Biochemist: The target is a GGDEF domain-containing protein from Pseudomonadota: RELARSRRLGSPMCLALLDLDNFKALNDRVGHAGGDAALVHLAQVTREVMRPQDLLARYGGEEFVLVLPDTTVDSGVAAMTRLQRELTTRFFLQGTEKVLITFSAGVAQMQDTESSTDAIIRADKAMYLAKRS

The starting nanobody is: EVQLVESGGGLVQPGGSLRLSCAASGSTSGVISMAWYRQAPGKGRELVAGITIVGRTNYADSVKGRFTISRDNAKNTLYLQMNSLRPEDTAVYYCAFLKLDVRRLSTTDYWGQGTLVTVSS

This is the structural model for those sequences.
Amino acid sequence: RELARSRRLGSPMCLALLDLDNFKALNDRVGHAGGDAALVHLAQVTREVMRPQDLLARYGGEEFVLVLPDTTVDSGVAAMTRLQRELTTRFFLQGTEKVLITFSAGVAQMQDTESSTDAIIRADKAMYLAKRS
Amino acid sequence: EVQLVESGGGLVQPGGSLRLSCAASGSTSGVISMAWYRQAPGKGRELVAGITIVGRTNYADSVKGRFTISRDNAKNTLYLQMNSLRPEDTAVYYCAFLKLDVRRLSTTDYWGQGTLVTVSS
């Protein structure tokens, strides 16, 4: 019965939106080249932490979208927490300056009849709330 | 799938204005992000302006206050209003749409062929 209920739920899928914190201030401090390096660094660390089946794509100027197959919302949140921890232990160099970056993330689990657009909108709202806190 | 055609480029004097258009045809279902990029001769392609499905915009610092990205949902058209043009804005401008297909577990970037903007006296 528990197994049958689990199968009826299907394979969960989460979308996550990531936005680099304080990107304007970073660009003001280390210039455009430094801001570009921060985006590259975020993408690089993200790909190192991601599973092979996960997808990463650039969503906006300092924003990325992750597609996390076979992932519940709770697991997706835990994955973003792990990614944040990993990111805060790694700096990159811009000239002689050591730079640490963080991000804000929103996670939404795809609902059965939901379009990808609707799920992105929910993840975006969650990310926006995270940025304000 | 999605086809993008840019128009509106041309030769303009410094201080002038141009409005670029990007007409999208085909299935735009699943497009979550739209942007204008540019590539000057001998340089890499750089983001100029973007707009997300929720309407949030972003701009390169070099164009803030001078360029405005907008979208006409009824016409499936993306615009870039370029004011106070400078010689440094000379580039081929590309329109890009990011489409997310969760069933295929894929993302696709669609690009136009580009429209040339030349700013010179």
């Amino acid at each position: 019965r528990e197994l049958a209920r689990s199968r009826r739920l299907g394979s969960p899928m989460c979308l996550a939106l990531l936005d680099l914190d304080n990107f304007k201030a970073l660009n003001d401090r280390v210039g455009h080249a430094g801001g570009d390096a921060a985006l590259v660094h975020l993408a690089q660390v993200t790909r190192e932490v991601m599973r092979p089946q996960d997808l990463l794509a650039r969503y906006g100027g300092e924003e990325f979208v992750l597609v996390l197959p076979d992932t519940t919302v709770d697991s997706g949140v835990a994955a973003m927490t792990r990614l944040q921890r990993e990111l805060t232990t790694r700096f990159f160099l811009q000239g002689t300056e050591k730079v640490l970056i963080t991000f804000s993330a929103g996670v939404a689990q795809m609902q059965d009849t939901e379009s990808s657009t609707d799920a992105i909108i929910r993840a975006d709202k969650a990310m926006y709330l995270a940025k304000r806190s | 799938e999605v086809q993008l055609v840019e128009s509106g480029g041309g030769l303009v004097q410094p201080g002038g204005s141009l409005r670029l258009s990007c007409a999208a045809s085909g299935s735009t279902s699943g497009v979550i992000s739209m942007a204008w990029y540019r590539q000057a001769p001998g340089k890499g392609r750089e983001l100029v302006a973007g707009i997300t499905i929720v309407g949030r915009t972003n701009y390169a610092d070099s164009v803030k206050g001078r360029f405005t990205i907008s979208r006409d949902n009824a016409k499936n058209t993306l615009y870039l209003q370029m004011n106070s043009l400078r010689p440094e804005d000379t580039a081929v401008y590309y329109c890009a749409f990011l489409k997310l297909d969760v069933r295929r577990l894929s993302t696709t970037d669609y690009w136009g062929q580009g429209t040339l903007v030349t700013v010179s006296s």

All structures and binding changes here are predictions, not measurements.

Numbering each chain sequentially, does the binder's L98K+V102I variant weaken or strengthen association with the target?

Structural biologist: It is predicted to strengthen it. In CDR3, Ile102 keeps valine's contacts with target Met13, Met110 and Ser116 and adds Leu15 and Val67, perhaps filling more of that hydrophobic surface. Lys98 gives up target Ala57 and only grazes Arg58. Either mutation could be responsible, and both enter the parent, the design we build on.

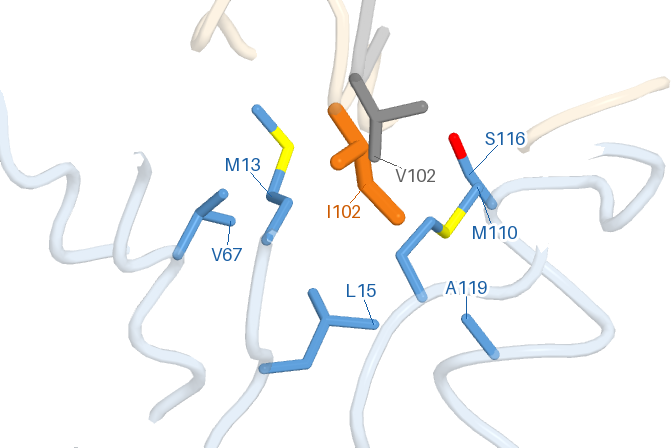
V102I, with the old side chain gray, the new orange, and target residues including Leu15 and Val67 blue. Here and below, any dashes link polar atoms that lie close in one sampled model; the text goes by what most predictions agree on, which may be fewer bonds.

Biochemist: What does G30E+I53L+L105F do to the interaction?

Structural biologist: Nothing notable in the prediction, so the parent stays. Leu53 extends from target Thr117 to Tyr59, Ile120 and Ile121, Phe105 trades target Leu55 for Leu3, and Glu30 hardly engages. Binder Arg103 leaves target Met110, so gains and losses may cancel.

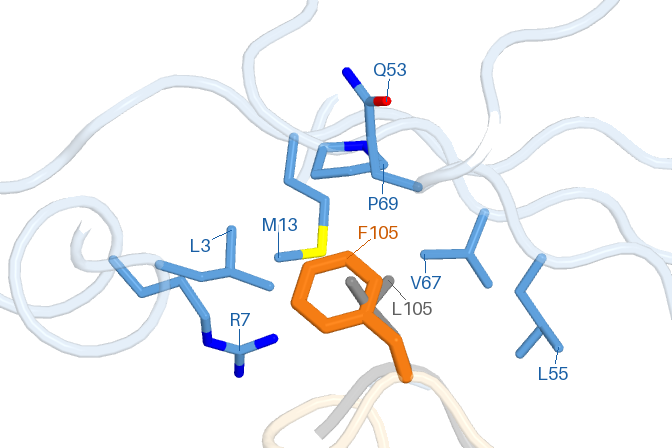
L105F near target Leu3, Leu55, Val67 and Pro69.

Biochemist: Does S29N+I102V+L105V make this a weaker binder?

Structural biologist: No, a stronger one by prediction, and it becomes the parent. The restored Val102 loses target Val67 but hydrogen-bonds through its backbone to Ser116. Val105 keeps leucine's partners, target Leu55, Val67 and Pro69, while Asn29 begins to brush target Thr117. Binder Arg103 also bonds to the backbone of target Gln111, so smaller side chains may help CDR3 settle.

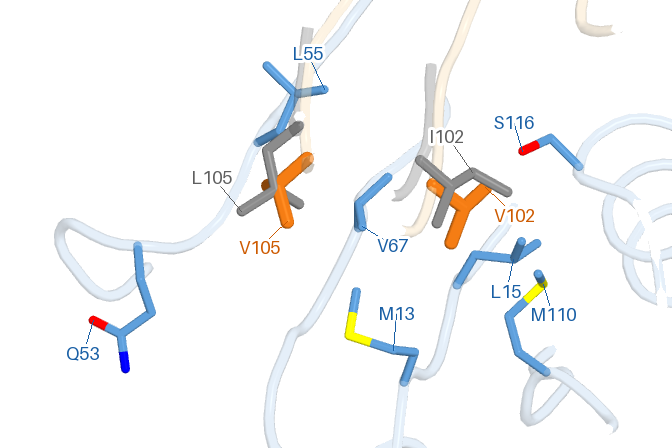
I102V+L105V near target Leu55, Val67 and Ser116.

Biochemist: Does T52L+L100T weaken or strengthen the association?

Structural biologist: It greatly weakens the modelled association and is dropped. Binder position 52 still rests on target Tyr59. However, Leu100 lies against target Val65, Val67 and Ile120, whereas threonine only skims Val67 and Ser116. A short, polar side chain probably suits that greasy patch poorly.

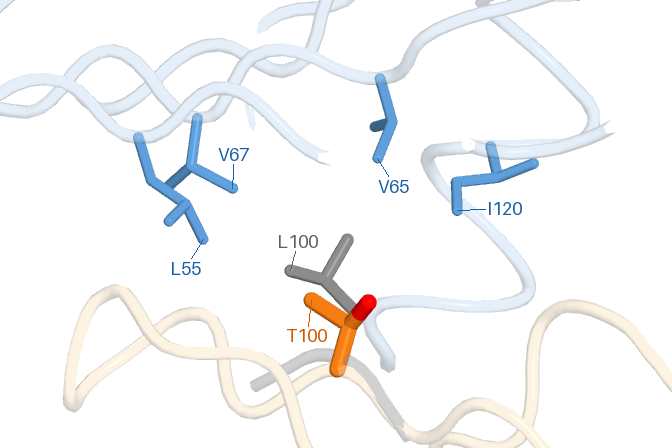
L100T near target Val65, Val67 and Ile120.

Biochemist: Tell me what T52R+T107V does to the interaction.

Structural biologist: It tightens the predicted interaction, and both mutations carry forward. In CDR2, Arg52 retains target Tyr59 and adds Gly60 and a salt bridge to Glu63, which neutral threonine cannot make. Val107 turns a glancing contact with target Leu55 into hydrophobic packing. In CDR1, Asn29 also gains hydrogen bonds to target Ser116 and Thr117, so the credit cannot be separated.

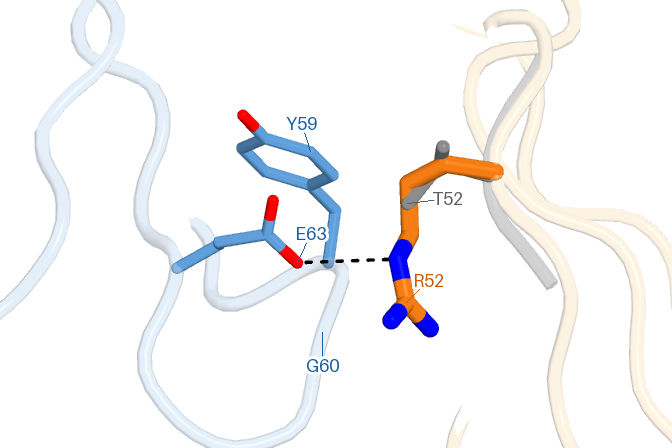
T52R beside target Tyr59, Gly60 and Glu63.

Biochemist: Does N29Y+I32L+V102I make the binder weaker?

Structural biologist: Yes, it is computed to be weaker, and the parent stands. Tyr29 forfeits asparagine's hydrogen bonds to target Ser116 and Thr117. Leu32 adds target Val65 and Ile102 adds target Met13, but that extra packing apparently cannot compensate.

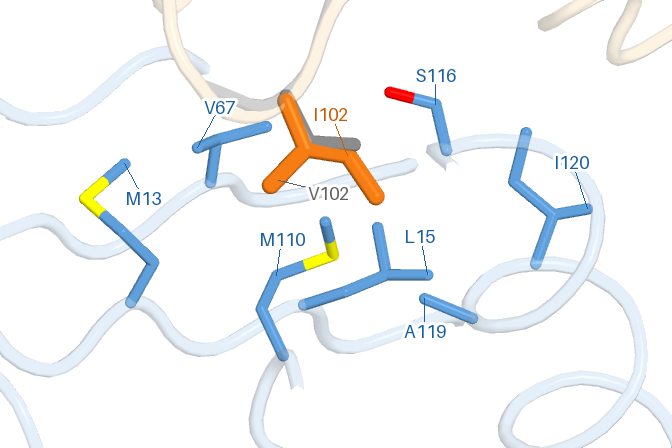
V102I near target Met13, Leu15 and Met110.

Biochemist: Does I32L+K98W strengthen or weaken the association?

Structural biologist: It weakens it sharply in the model, so neither mutation stays. Leu32 keeps target Tyr59 and Ile120, and Trp98 adds target Gly60 to Tyr59. Yet binder Ser33 loses its hydrogen bond to the Tyr59 backbone, and binder Arg56 its bridge to Glu63. The bulky indole may disturb this polar arrangement.

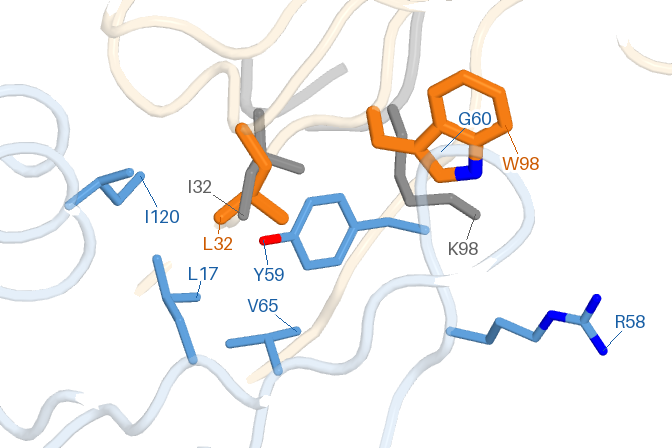
I32L+K98W near target Tyr59, Gly60 and Ile120.

Biochemist: What does I53L+R56K+L100M do to the interaction?

Structural biologist: It is predicted to loosen it greatly and is discarded. Arg56 bridges target Glu63 and Asp124, while lysine here scarcely reaches Glu63. Met100 exchanges target Ile120 for Val65, and CDR1 loses hydrogen bonds. Leu53 packs more broadly, including against target Tyr59 and Ile121, but the polar losses seem to dominate.

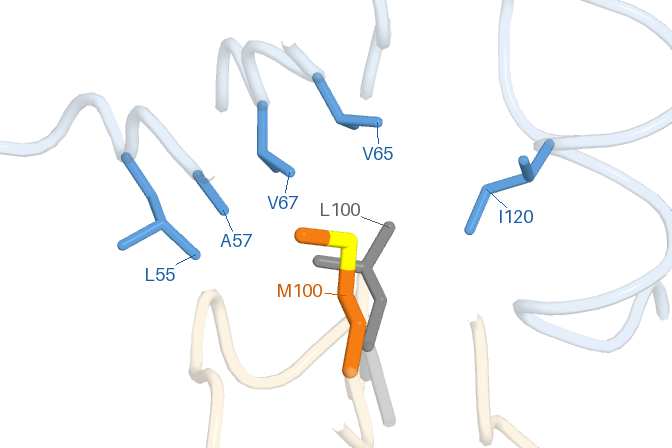
L100M near target Val65, Val67 and Ile120.

Biochemist: Is the binder weaker with R56Q+V105G?

Structural biologist: Yes, far weaker by prediction, so we keep the parent. Neutral Gln56 lies against target Tyr128 instead of pairing with the acids. Gly105 has no side chain to replace valine's on target Val67 and Pro69. Both losses plausibly matter.

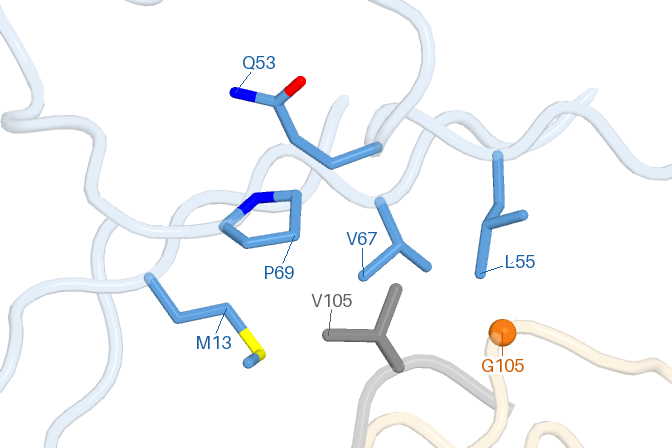
V105G near target Leu55, Val67 and Pro69.

Biochemist: Does V54T+D101Q weaken or strengthen the association?

Structural biologist: It weakens the computed association and is set aside. Thr54 keeps target Asp124 and adds Ile121, while binder position 101 remains marginal at target Ser116. Those local contacts don't explain the decline, although Asn29 loses its hydrogen bonds elsewhere in the binder.

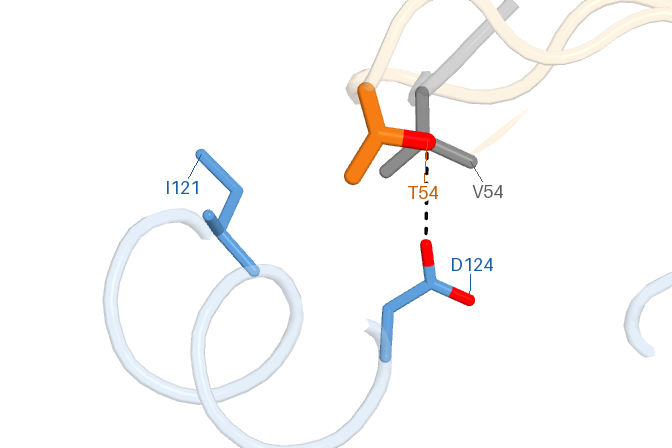
V54T beside target Ile121 and Asp124.

Biochemist: How does I32R+R56Y affect the interaction?

Structural biologist: It loosens it in the prediction, leaving the parent in place. Tyr56 abandons target Glu63 and Asp124 for Tyr128, and Arg32 takes over those salt bridges while keeping isoleucine's contacts. The pose shifts, though, and binder Leu100 leaves target Val67. Supplying the charge from another position seems an imperfect substitute.

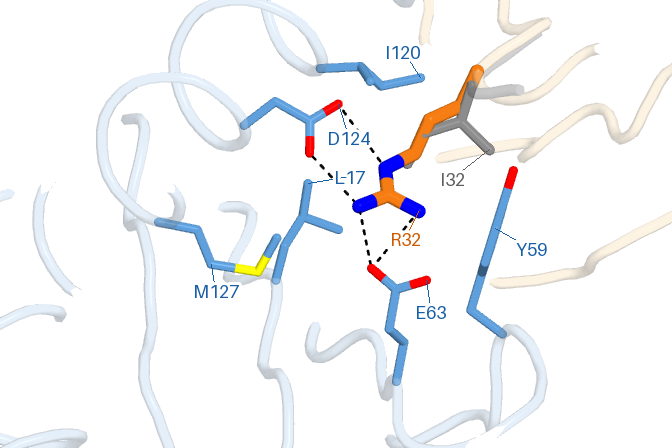
I32R near target Glu63 and Asp124, with the old binder overlaid on the new pose.

Biochemist: Does G30N+R52K make it a weaker binder?

Structural biologist: Yes, it is expected to be weaker and is not kept. Lys52 preserves the bridge to target Glu63 but loses Gly60. Asn30 touches target Ser116 in place of glycine's backbone bond to Thr117, and neighbouring Asn29 loses its hydrogen bonds. Glycine may permit a loop shape that asparagine disfavors.

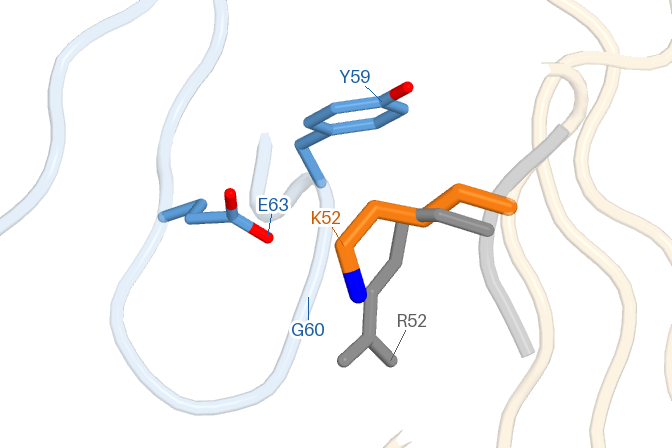
R52K beside target Tyr59, Gly60 and Glu63.

Biochemist: Is the association stronger or weaker with S33N+R56K?

Structural biologist: Weaker, as modelled, so the parent remains. Asn33 still bonds to the backbone of target Tyr59, and this time Lys56 keeps both acidic partners. The cost may be indirect: binder Asn29 loses its bonds to the target backbone, and binder Lys98 leaves Tyr59.

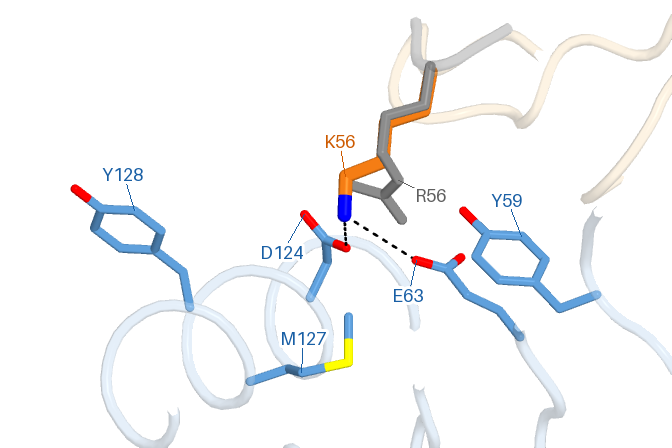
R56K near target Glu63 and Asp124.

Biochemist: Tell me what K98L+R103Y does to the interaction.

Structural biologist: It loosens the predicted interaction and is dropped. Arg103 rests on target Met110 and donates hydrogen bonds to the backbone of Gln111, Asp112 and Glu114. Tyrosine, with only a hydroxyl to offer, keeps just Glu114. Leu98 loses target Tyr59, and binder Asn29's bonds disappear too, so several losses could contribute.

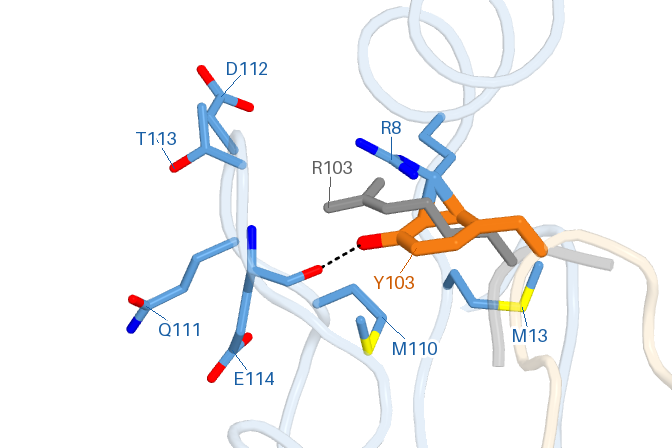
R103Y near target Met110, Gln111, Asp112 and Glu114.

Biochemist: Does N29L+V107I weaken the binder?

Structural biologist: Yes, according to the model, and neither mutation is retained. Ile107 spreads from target Leu55 onto Ala57 and Val67. Leu29, however, lacks the amide that bonds to target Ser116 and Thr117 and finds no lasting partner, which may outweigh the added packing.

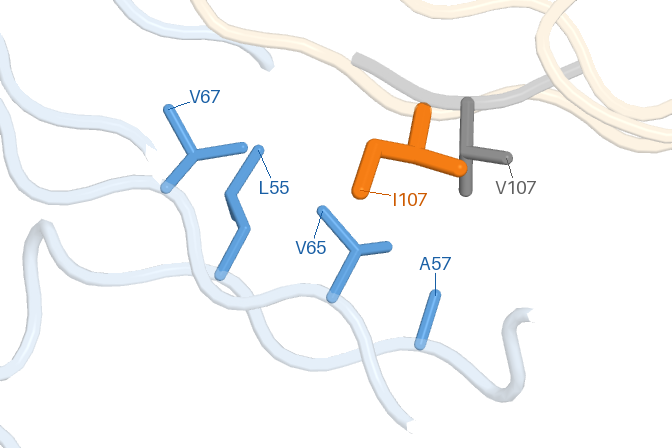
V107I near target Leu55, Ala57 and Val67.

Biochemist: Does R56I+R103S weaken or strengthen the association?

Structural biologist: It is predicted to weaken it severely, so this step is discarded. Ile56 swaps the salt bridges for contact with target Tyr128, and Ser103 lets go of the target loop from Met110 to Glu114. The pose shifts, consistent with losing anchors in both CDR2 and CDR3.

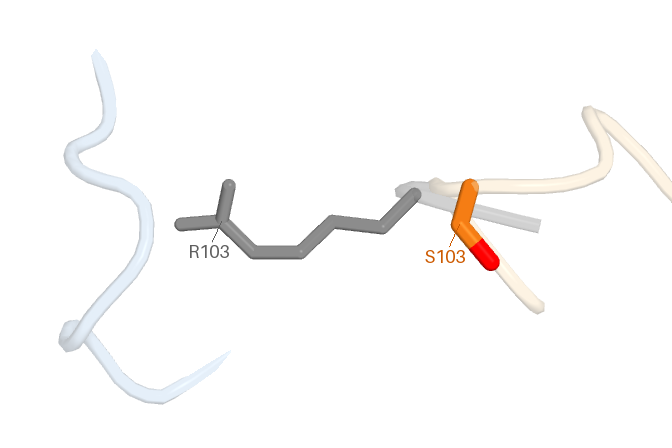
R103S, with the old binder overlaid on the new pose and no target residue near enough to draw.

Biochemist: What does V54A+L100F+V105Y do to the interaction?

Structural biologist: It greatly loosens the modelled interaction, and the parent stays. Ala54 adds target Lys125, and Phe100 adds target Leu15 and Val65, but Tyr105 moves from target Val67 and Pro69 to Glu2 and Leu55. The binder repositions, and its Arg56 loses target Glu63. The aromatic rings may be too large for the parent's fit.

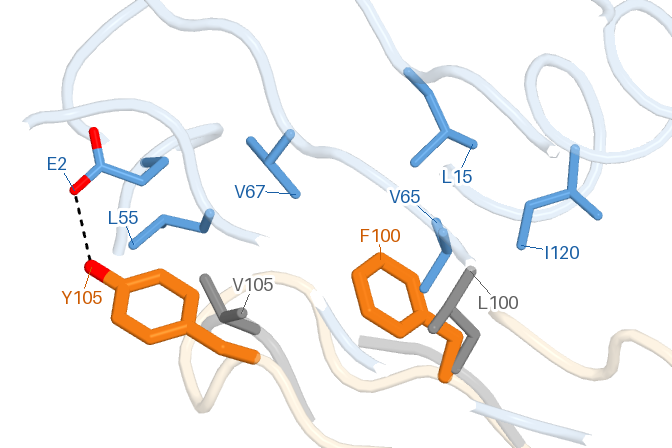
L100F+V105Y near target Glu2, Leu15 and Val67, with the old binder overlaid on the new pose.

Biochemist: Does T28V+V105L make this a weaker binder?

Structural biologist: Yes, much weaker in the prediction, and it is not kept. Leu105 touches target Val67 and Pro69 just as valine does, and Val28 loses only a faint contact with target Thr117. That hardly explains so large a drop, though the loss of binder Asn29's hydrogen bonds suggests a disturbed CDR1.

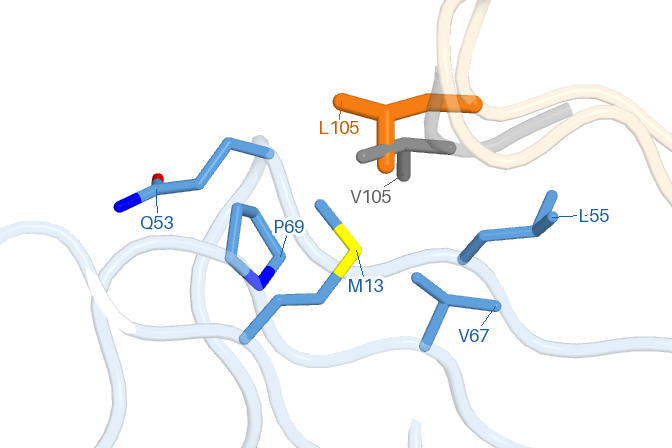
V105L near target Leu55, Val67 and Pro69.

Biochemist: Which design comes out best overall?

Structural biologist: The parent from the fifth step, which carries S29N+T52R+L98K+L105V+T107V and is predicted to bind far better than the start, with a confidently modelled interface: EVQLVESGGGLVQPGGSLRLSCAASGSTNGVISMAWYRQAPGKGRELVAGIRIVGRTNYADSVKGRFTISRDNAKNTLYLQMNSLRPEDTAVYYCAFKKLDVRRVSVTDYWGQGTLVTVSS

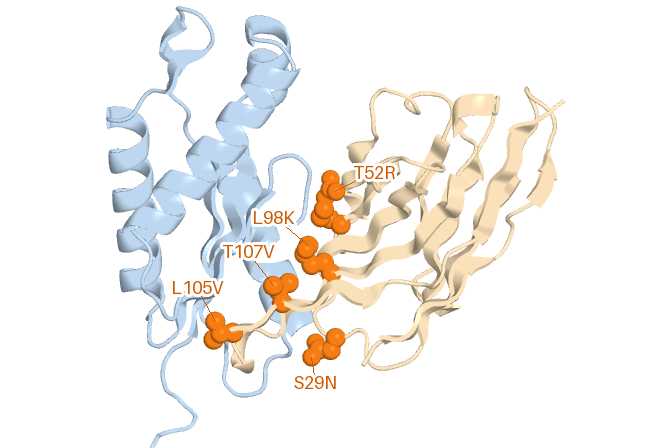
The final complex, with the target pale blue, the binder pale orange and side chains differing from the start as orange spheres.

Biochemist: So what does this target want from a binder?

Structural biologist: The predictions favor arginines at binder positions 52 and 56, both facing target Glu63, with Arg56 also reaching Asp124. Another arginine at 103 holds the backbone of the target's loop around Asp112. In CDR1, they favor Asn29 and Gly30 for hydrogen bonds at target Ser116 and Thr117. Binder Ile32, Ser33 and Lys98 gather around target Tyr59.

For the target's hydrophobic surface, including Leu15, Leu55, Val67 and Ile120, they favor modest aliphatic side chains in CDR3: leucine at 100 and valines at 102, 105 and 107.

Variants that replace those arginines, crowd the hydrophobic surface with aromatic rings or strip its packing fare worse, and extra contacts seldom make up for lost hydrogen bonds or salt bridges. Because every step combines mutations, these preferences for individual positions remain inferences.